# Reading a minibinder interface, mutation by mutation

The target, thioredoxin domain-containing protein 17-like from Aculeata: MVPSMERRYVQGYEKFLEVTNLGSIQEHPDYVLFTGTKLPDTGKSWCSDCVEAEPFIEAGFADAPQDTVLLIVEVGDRAFWKDPNCPFRTDRCTRLKVLPTLVKWRTEKRLEGSILLHNWCL

The starting design, a 67-residue minibinder: GPMSPPSTIEERILMAPRRSFEENEGPHVAEIRAARPGLSEAEARREFRRRLAAYDREIERTLRRLQ

All structures and binding outcomes here come from computation, not from measurement.

The site is largely hydrophobic. The binder's first helix runs past target Y31, F61, G60 and F56 toward the loop carrying H118. Its second helix meets target W120, I115, L111 and K109. Every mutation below is in the binder, and each variant is compared with the running best, initially the starting design.

## The first helix and the surface around target F56

Problem: In the first helix, P17 rests against target F56. What does P17→F do?

Solution: It ranks better and becomes the running best. The phenylalanine keeps target F56 and also reaches A53, L116, L117 and H118, while binder Y55 gains a hydrogen bond to the target's I115 backbone. The benefit could come from covering more hydrophobic surface, from removing a proline that strains the helix, or both.

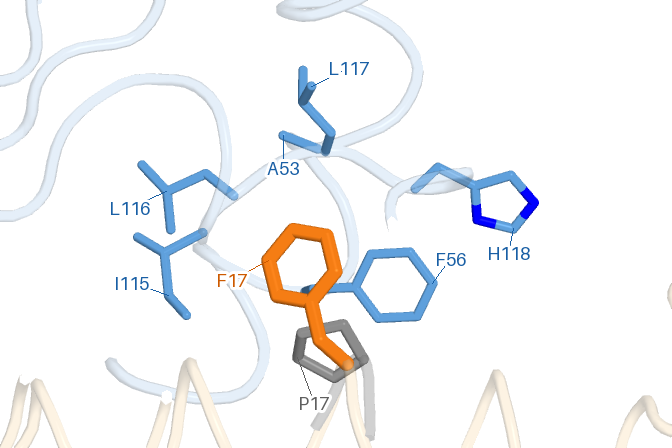
P17→F, with the old side chain in gray, the new one in orange, and target residues including A53, F56, L116, L117 and H118 in blue. Throughout, dashed lines are the polar contacts of just the one model drawn; the description keeps to bonds found in a majority of the models.

Problem: How do I9→A and S20→A, both in the first helix, fare together?

Solution: The pair ranks far worse. A9 still touches target F61 but no longer reaches Y31, whereas A20 stays against target F56. Lost hydrophobic contact at position 9 is a plausible cause, though neither mutation is tested alone.

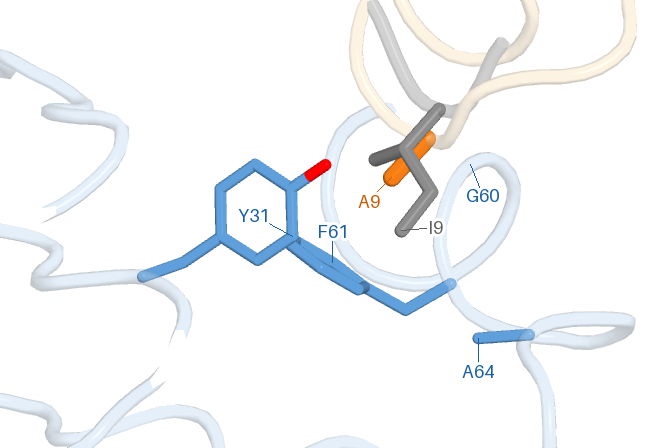
I9→A beside target Y31, G60, F61 and A64.

Problem: Binder I13 lies against target I57 and L111. What happens with its isomer, I13→L?

Solution: The mutation is predicted to be severely damaging. Leucine keeps both partners and adds target G60, while binder A54 loses target W120. These small shifts do not explain so large a drop.

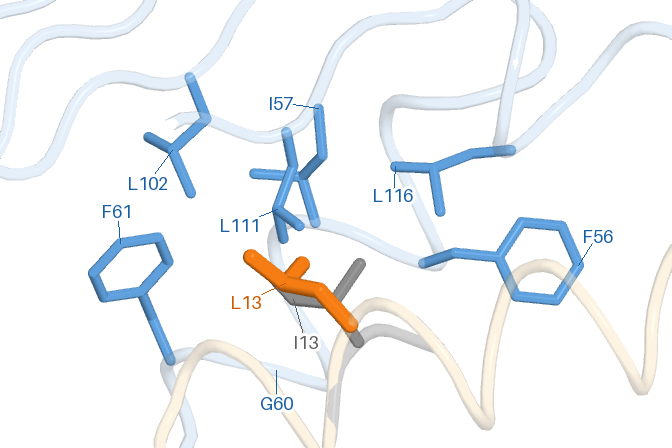
I13→L among target F56, I57, G60, F61 and L111.

Problem: Does M3→L, in the binder's N-terminal loop, matter?

Solution: It is predicted to be tolerated, with no real change in rank, and is not carried forward. Neither side chain makes lasting contact with the target.

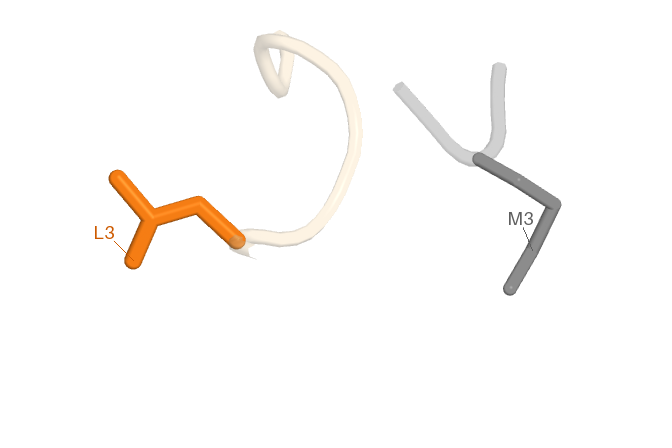
M3→L, with the old binder laid onto the new pose and no target residue near enough to draw.

## Both helices, from target F56 to the W120 loop

Problem: What follows from combining S20→L in the first helix with Y55→F in the second?

Solution: This variant underperforms badly in silico. Beforehand, S20 touches target F56, and Y55 lies against target I115 and W120 while hydrogen-bonding to the I115 backbone. The mutant cannot be placed reliably on the target, so its contacts offer no explanation.

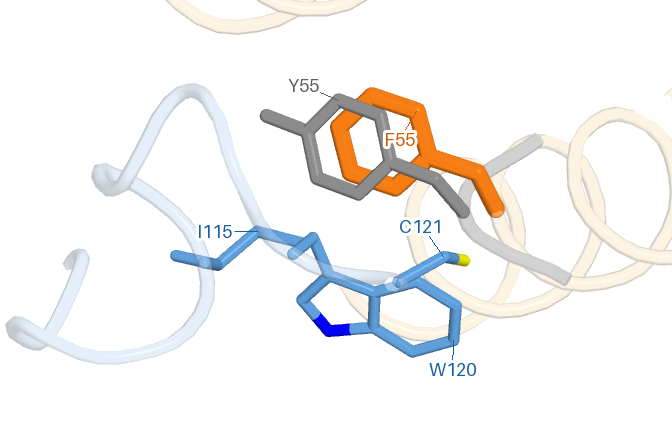
Y55→F near target I115, W120 and C121.

Problem: Binder A16 sits beside target F56. How does A16→D rank?

Solution: It ranks worse. Aspartate only grazes target F56 and A59. A charge is costly to bury beside an aromatic ring, and aspartate favors helices less than alanine does, so either effect may contribute.

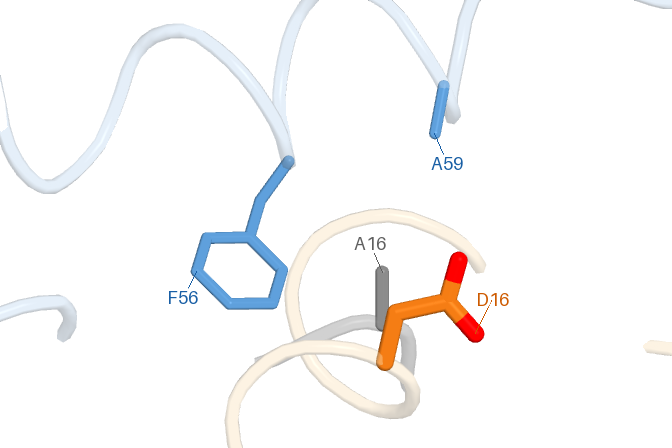
A16→D next to target F56 and A59.

Problem: What is the effect of I13→M together with Y55→N?

Solution: The combination is predicted to be damaging. Methionine retains target I57 and L111 and adds F56 and L102. The shorter, polar N55 loses target I115, including the hydrogen bond, and merely brushes N119 and W120. Losing the aromatic ring may be the cost, but position 13 could share the blame.

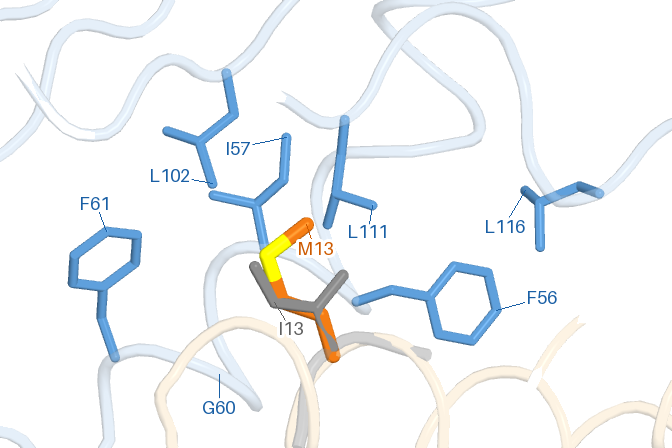
I13→M among target F56, I57, L102 and L111.

Problem: How does the first helix respond to I9→L with A16→R?

Solution: The variant ranks far worse. L9 keeps target Y31 and F61 and adds G60. R16 leaves target F56 for A59, hydrogen-bonding to its backbone, and binder R12 loses its contact with target G60. A long, charged residue may fit poorly where alanine sat, although the two effects cannot be separated.

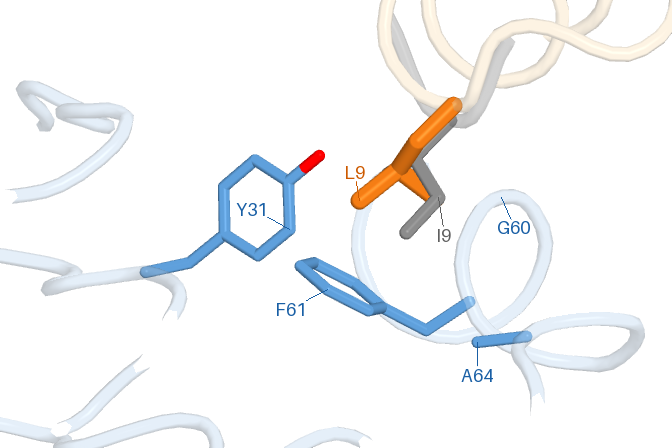
I9→L beside target Y31, G60, F61 and A64.

Problem: E31→R reverses a charge farther along the first helix. What is the result?

Solution: It ranks about the same, and the running best stands. Both side chains touch target L122, which suggests that the sign of the charge matters little here.

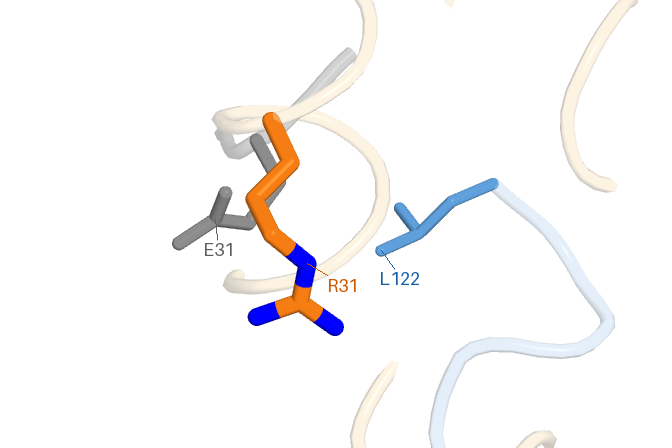
E31→R next to target L122.

## The second helix, along target K109 to I115

Problem: L66 ends the second helix, against target K109 and L111. What does L66→F do?

Solution: It outperforms the running best in silico and is carried forward alongside F17. The ring keeps leucine's partners and adds target K104 and R110, while the backbone hydrogen bond to K109 persists. Lysine and arginine have long nonpolar stems, which may offer the ring a resting surface in this design.

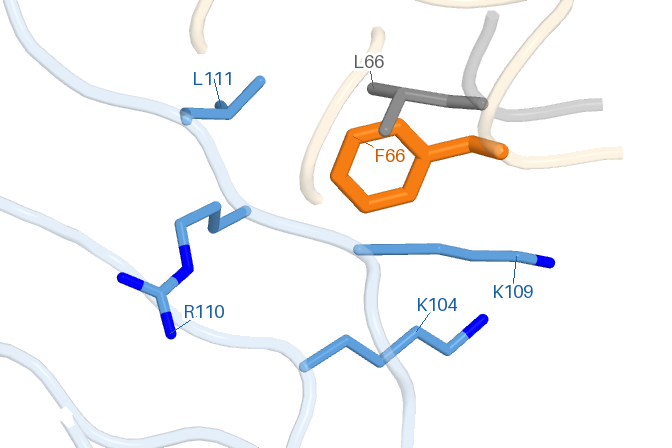
L66→F against target K104, K109, R110 and L111.

Problem: What about F66→S at the same position?

Solution: Serine ranks worse. It keeps the contact and backbone hydrogen bond with target K109 but loses K104, R110 and L111. The backbone bond apparently cannot make up for a missing hydrophobic side chain.

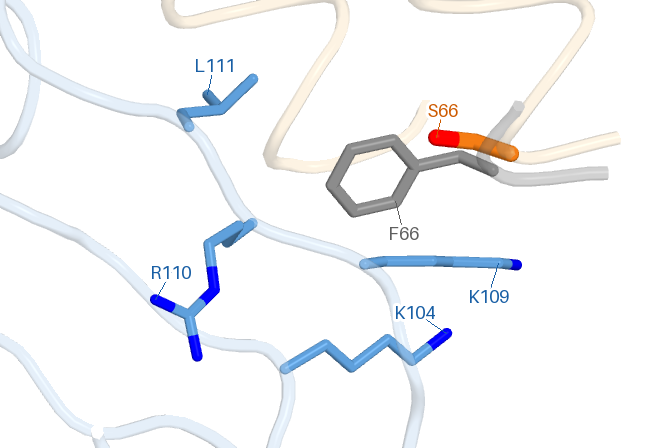
F66→S beside target K104, K109, R110 and L111.

Problem: In the second helix, E58 lies against target I115 and W120. How does E58→I fare?

Solution: It underperforms in silico. Isoleucine holds target I115 but loses W120. Glutamate's longer, flexible chain may span this surface better, even though both partners are hydrophobic.

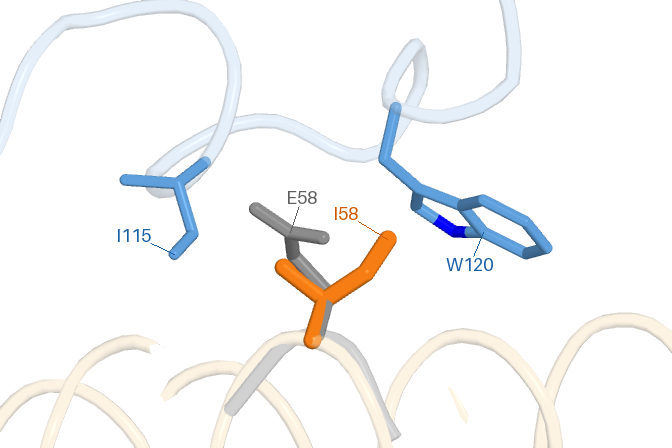
E58→I near target I115 and W120.

## The first helix, between target G60 and H118

Problem: What happens when I9→Q accompanies F17→P, which restores the starting proline?

Solution: Together they are predicted to be damaging. Q9 keeps target Y31 and F61 and hydrogen-bonds to the G60 backbone, but loses A64. P17 loses target A53 yet touches F56, L116, L117 and H118, and binder Y55 lets go of target I115. A polar group in a hydrophobic patch and a proline in a helix are both plausible causes.

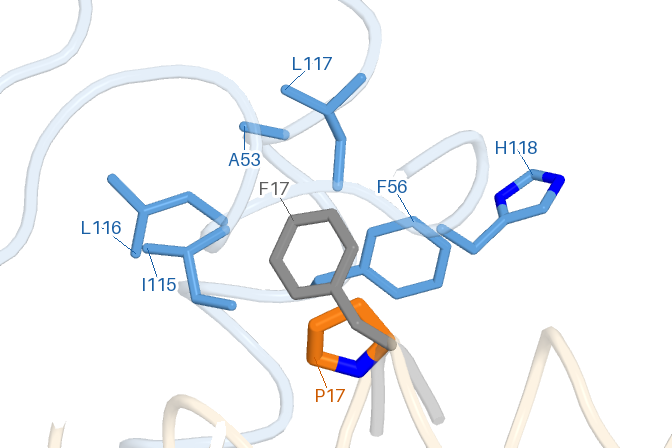
F17→P among target A53, F56, L116, L117 and H118.

Problem: How do F17→A and P27→I, both in the first helix, compare with the running best?

Solution: They rank better, and both are carried forward with F66. A17 keeps only target F56, and position 27 has no stable target contact before or after. Neighboring binder H28, however, gains a hydrogen bond to the target's H118 backbone and a contact with N119. Removing another proline may help the helix settle, though neither mutation can take sole credit. A large ring at 17 is evidently dispensable in this combination.

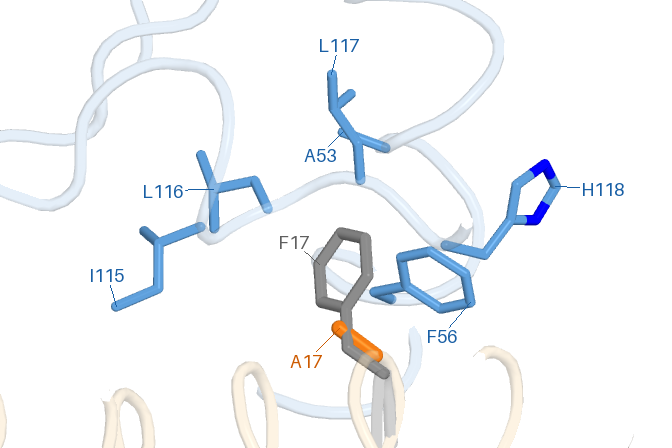
F17→A among target A53, F56, L116, L117 and H118.

Problem: Binder R12 hydrogen-bonds to the backbone of target G60. What does R12→V change?

Solution: The rank holds about level, and R12 stays. Valine gives up the bond but touches target A59 and G60, so the bond seems replaceable.

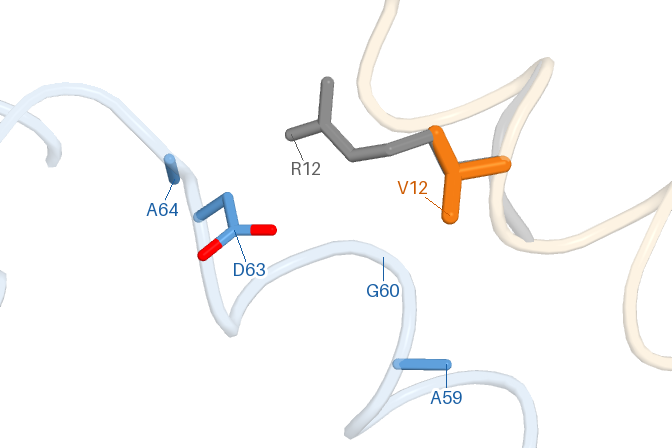
R12→V near target A59, G60, D63 and A64.

## The second helix at target W120 and K109

Problem: How does Y55→F fare on its own?

Solution: It is predicted to be tolerated, without a gain, so Y55 remains. The hydrogen bond to target I115 disappears, but the ring still meets I115 and W120, suggesting that it matters more than the hydroxyl. This points toward S20→L as the trouble in the earlier pair, although the surrounding design has since changed.

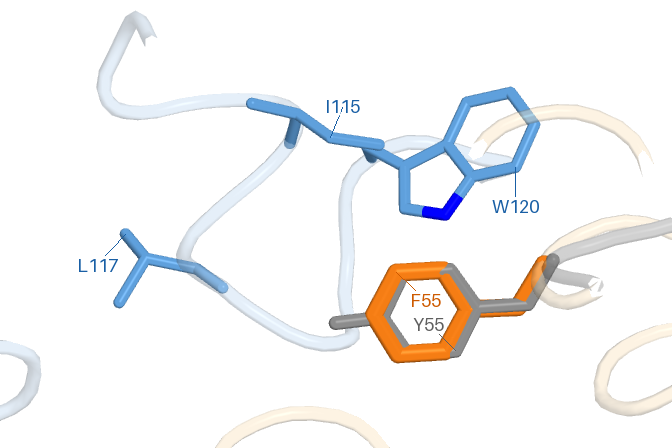
Y55→F beside target I115, L117 and W120.

Problem: F66→L restores the starting residue at the end of the second helix. How does it rank?

Solution: The mutation is predicted to be advantageous and gives a new running best. Leucine keeps target K109 and R110 and the backbone hydrogen bond, but loses K104 and L111. Elsewhere, binder I13 gains target L116 and binder E58 regains target I115, while binder H28 loses its recent gains. The contacts do not clearly explain the reversal. The preference at 66 may depend on the intervening mutations at 17 and 27.

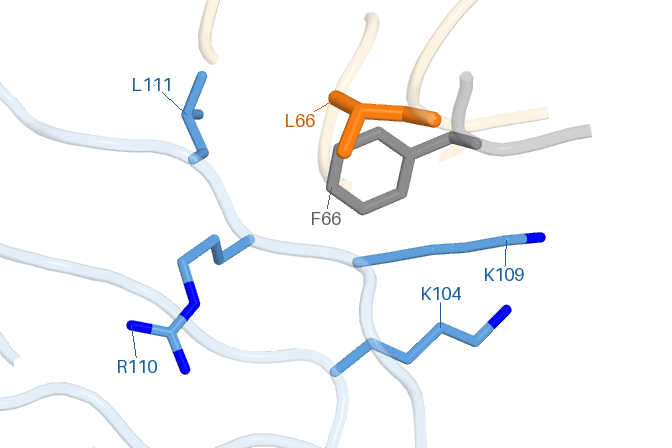
F66→L against target K104, K109, R110 and L111.

Problem: What does a charged residue do here, with L66→R?

Solution: It ranks worse. Arginine keeps leucine's contacts and adds a hydrogen bond to the target's R110 backbone, but binder I13 and A17 lose target L116, and binder F21 shifts away from target W120. A positive charge near target K104, K109 and R110 may cost more than the bond returns.

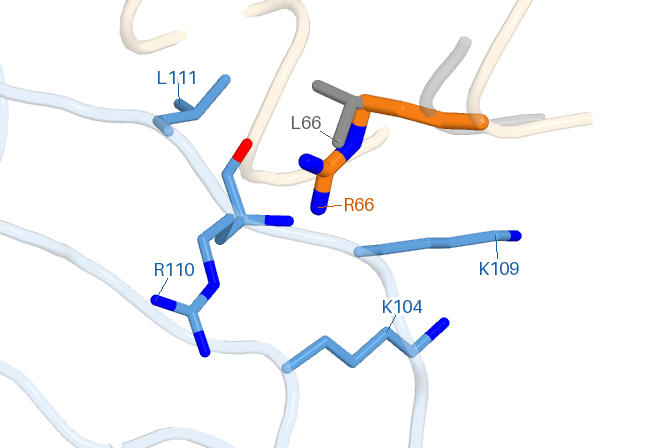
L66→R beside target K104, K109, R110 and L111.

## The whole interface

The best design overall is the variant produced by F66→L: GPMSPPSTIEERILMAARRSFEENEGIHVAEIRAARPGLSEAEARREFRRRLAAYDREIERTLRRLQ

It differs from the start only by P17→A and P27→I, yet it ranks far better, and its interface is modelled with confidence.

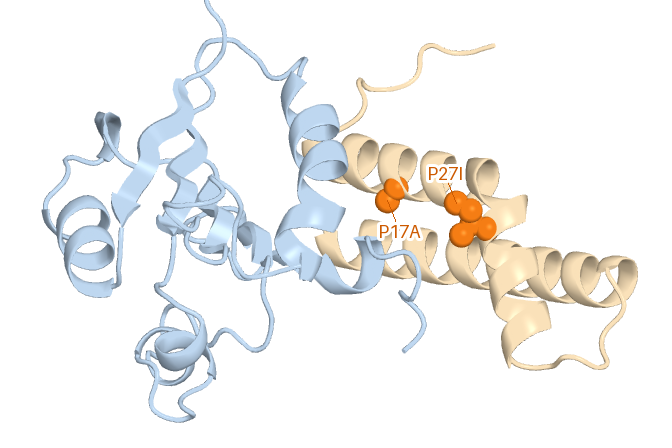
The final complex, with the target in pale blue, the binder in pale orange, and side chains that differ from the start as orange spheres.

The predictions favor a first helix with a closely fitted hydrophobic face: I9 against target Y31, F61 and A64, I13 against target F56, I57, L111 and L116, and L14 against target L111 and I115. Shape appears critical at 13, where even leucine ranks far worse. Every replacement at 9 also ranks lower, though always with a second mutation. Around target F56, the best design uses small residues, A16, A17 and S20, and it has no proline at 17 or 27.

On the second helix, the predictions favor an aromatic ring at 55 and glutamate over isoleucine at 58, both meeting target I115 and W120. Position 66, beside target K109, suits a sizable hydrophobic residue, with leucine preferred in the best design. Binder positions 3, 12 and 31 tolerate the substitutions tried. The choices to avoid are charge at 16, serine or arginine at 66, and probably bulk at 20. An extra contact or hydrogen bond is not enough by itself to improve predicted binding.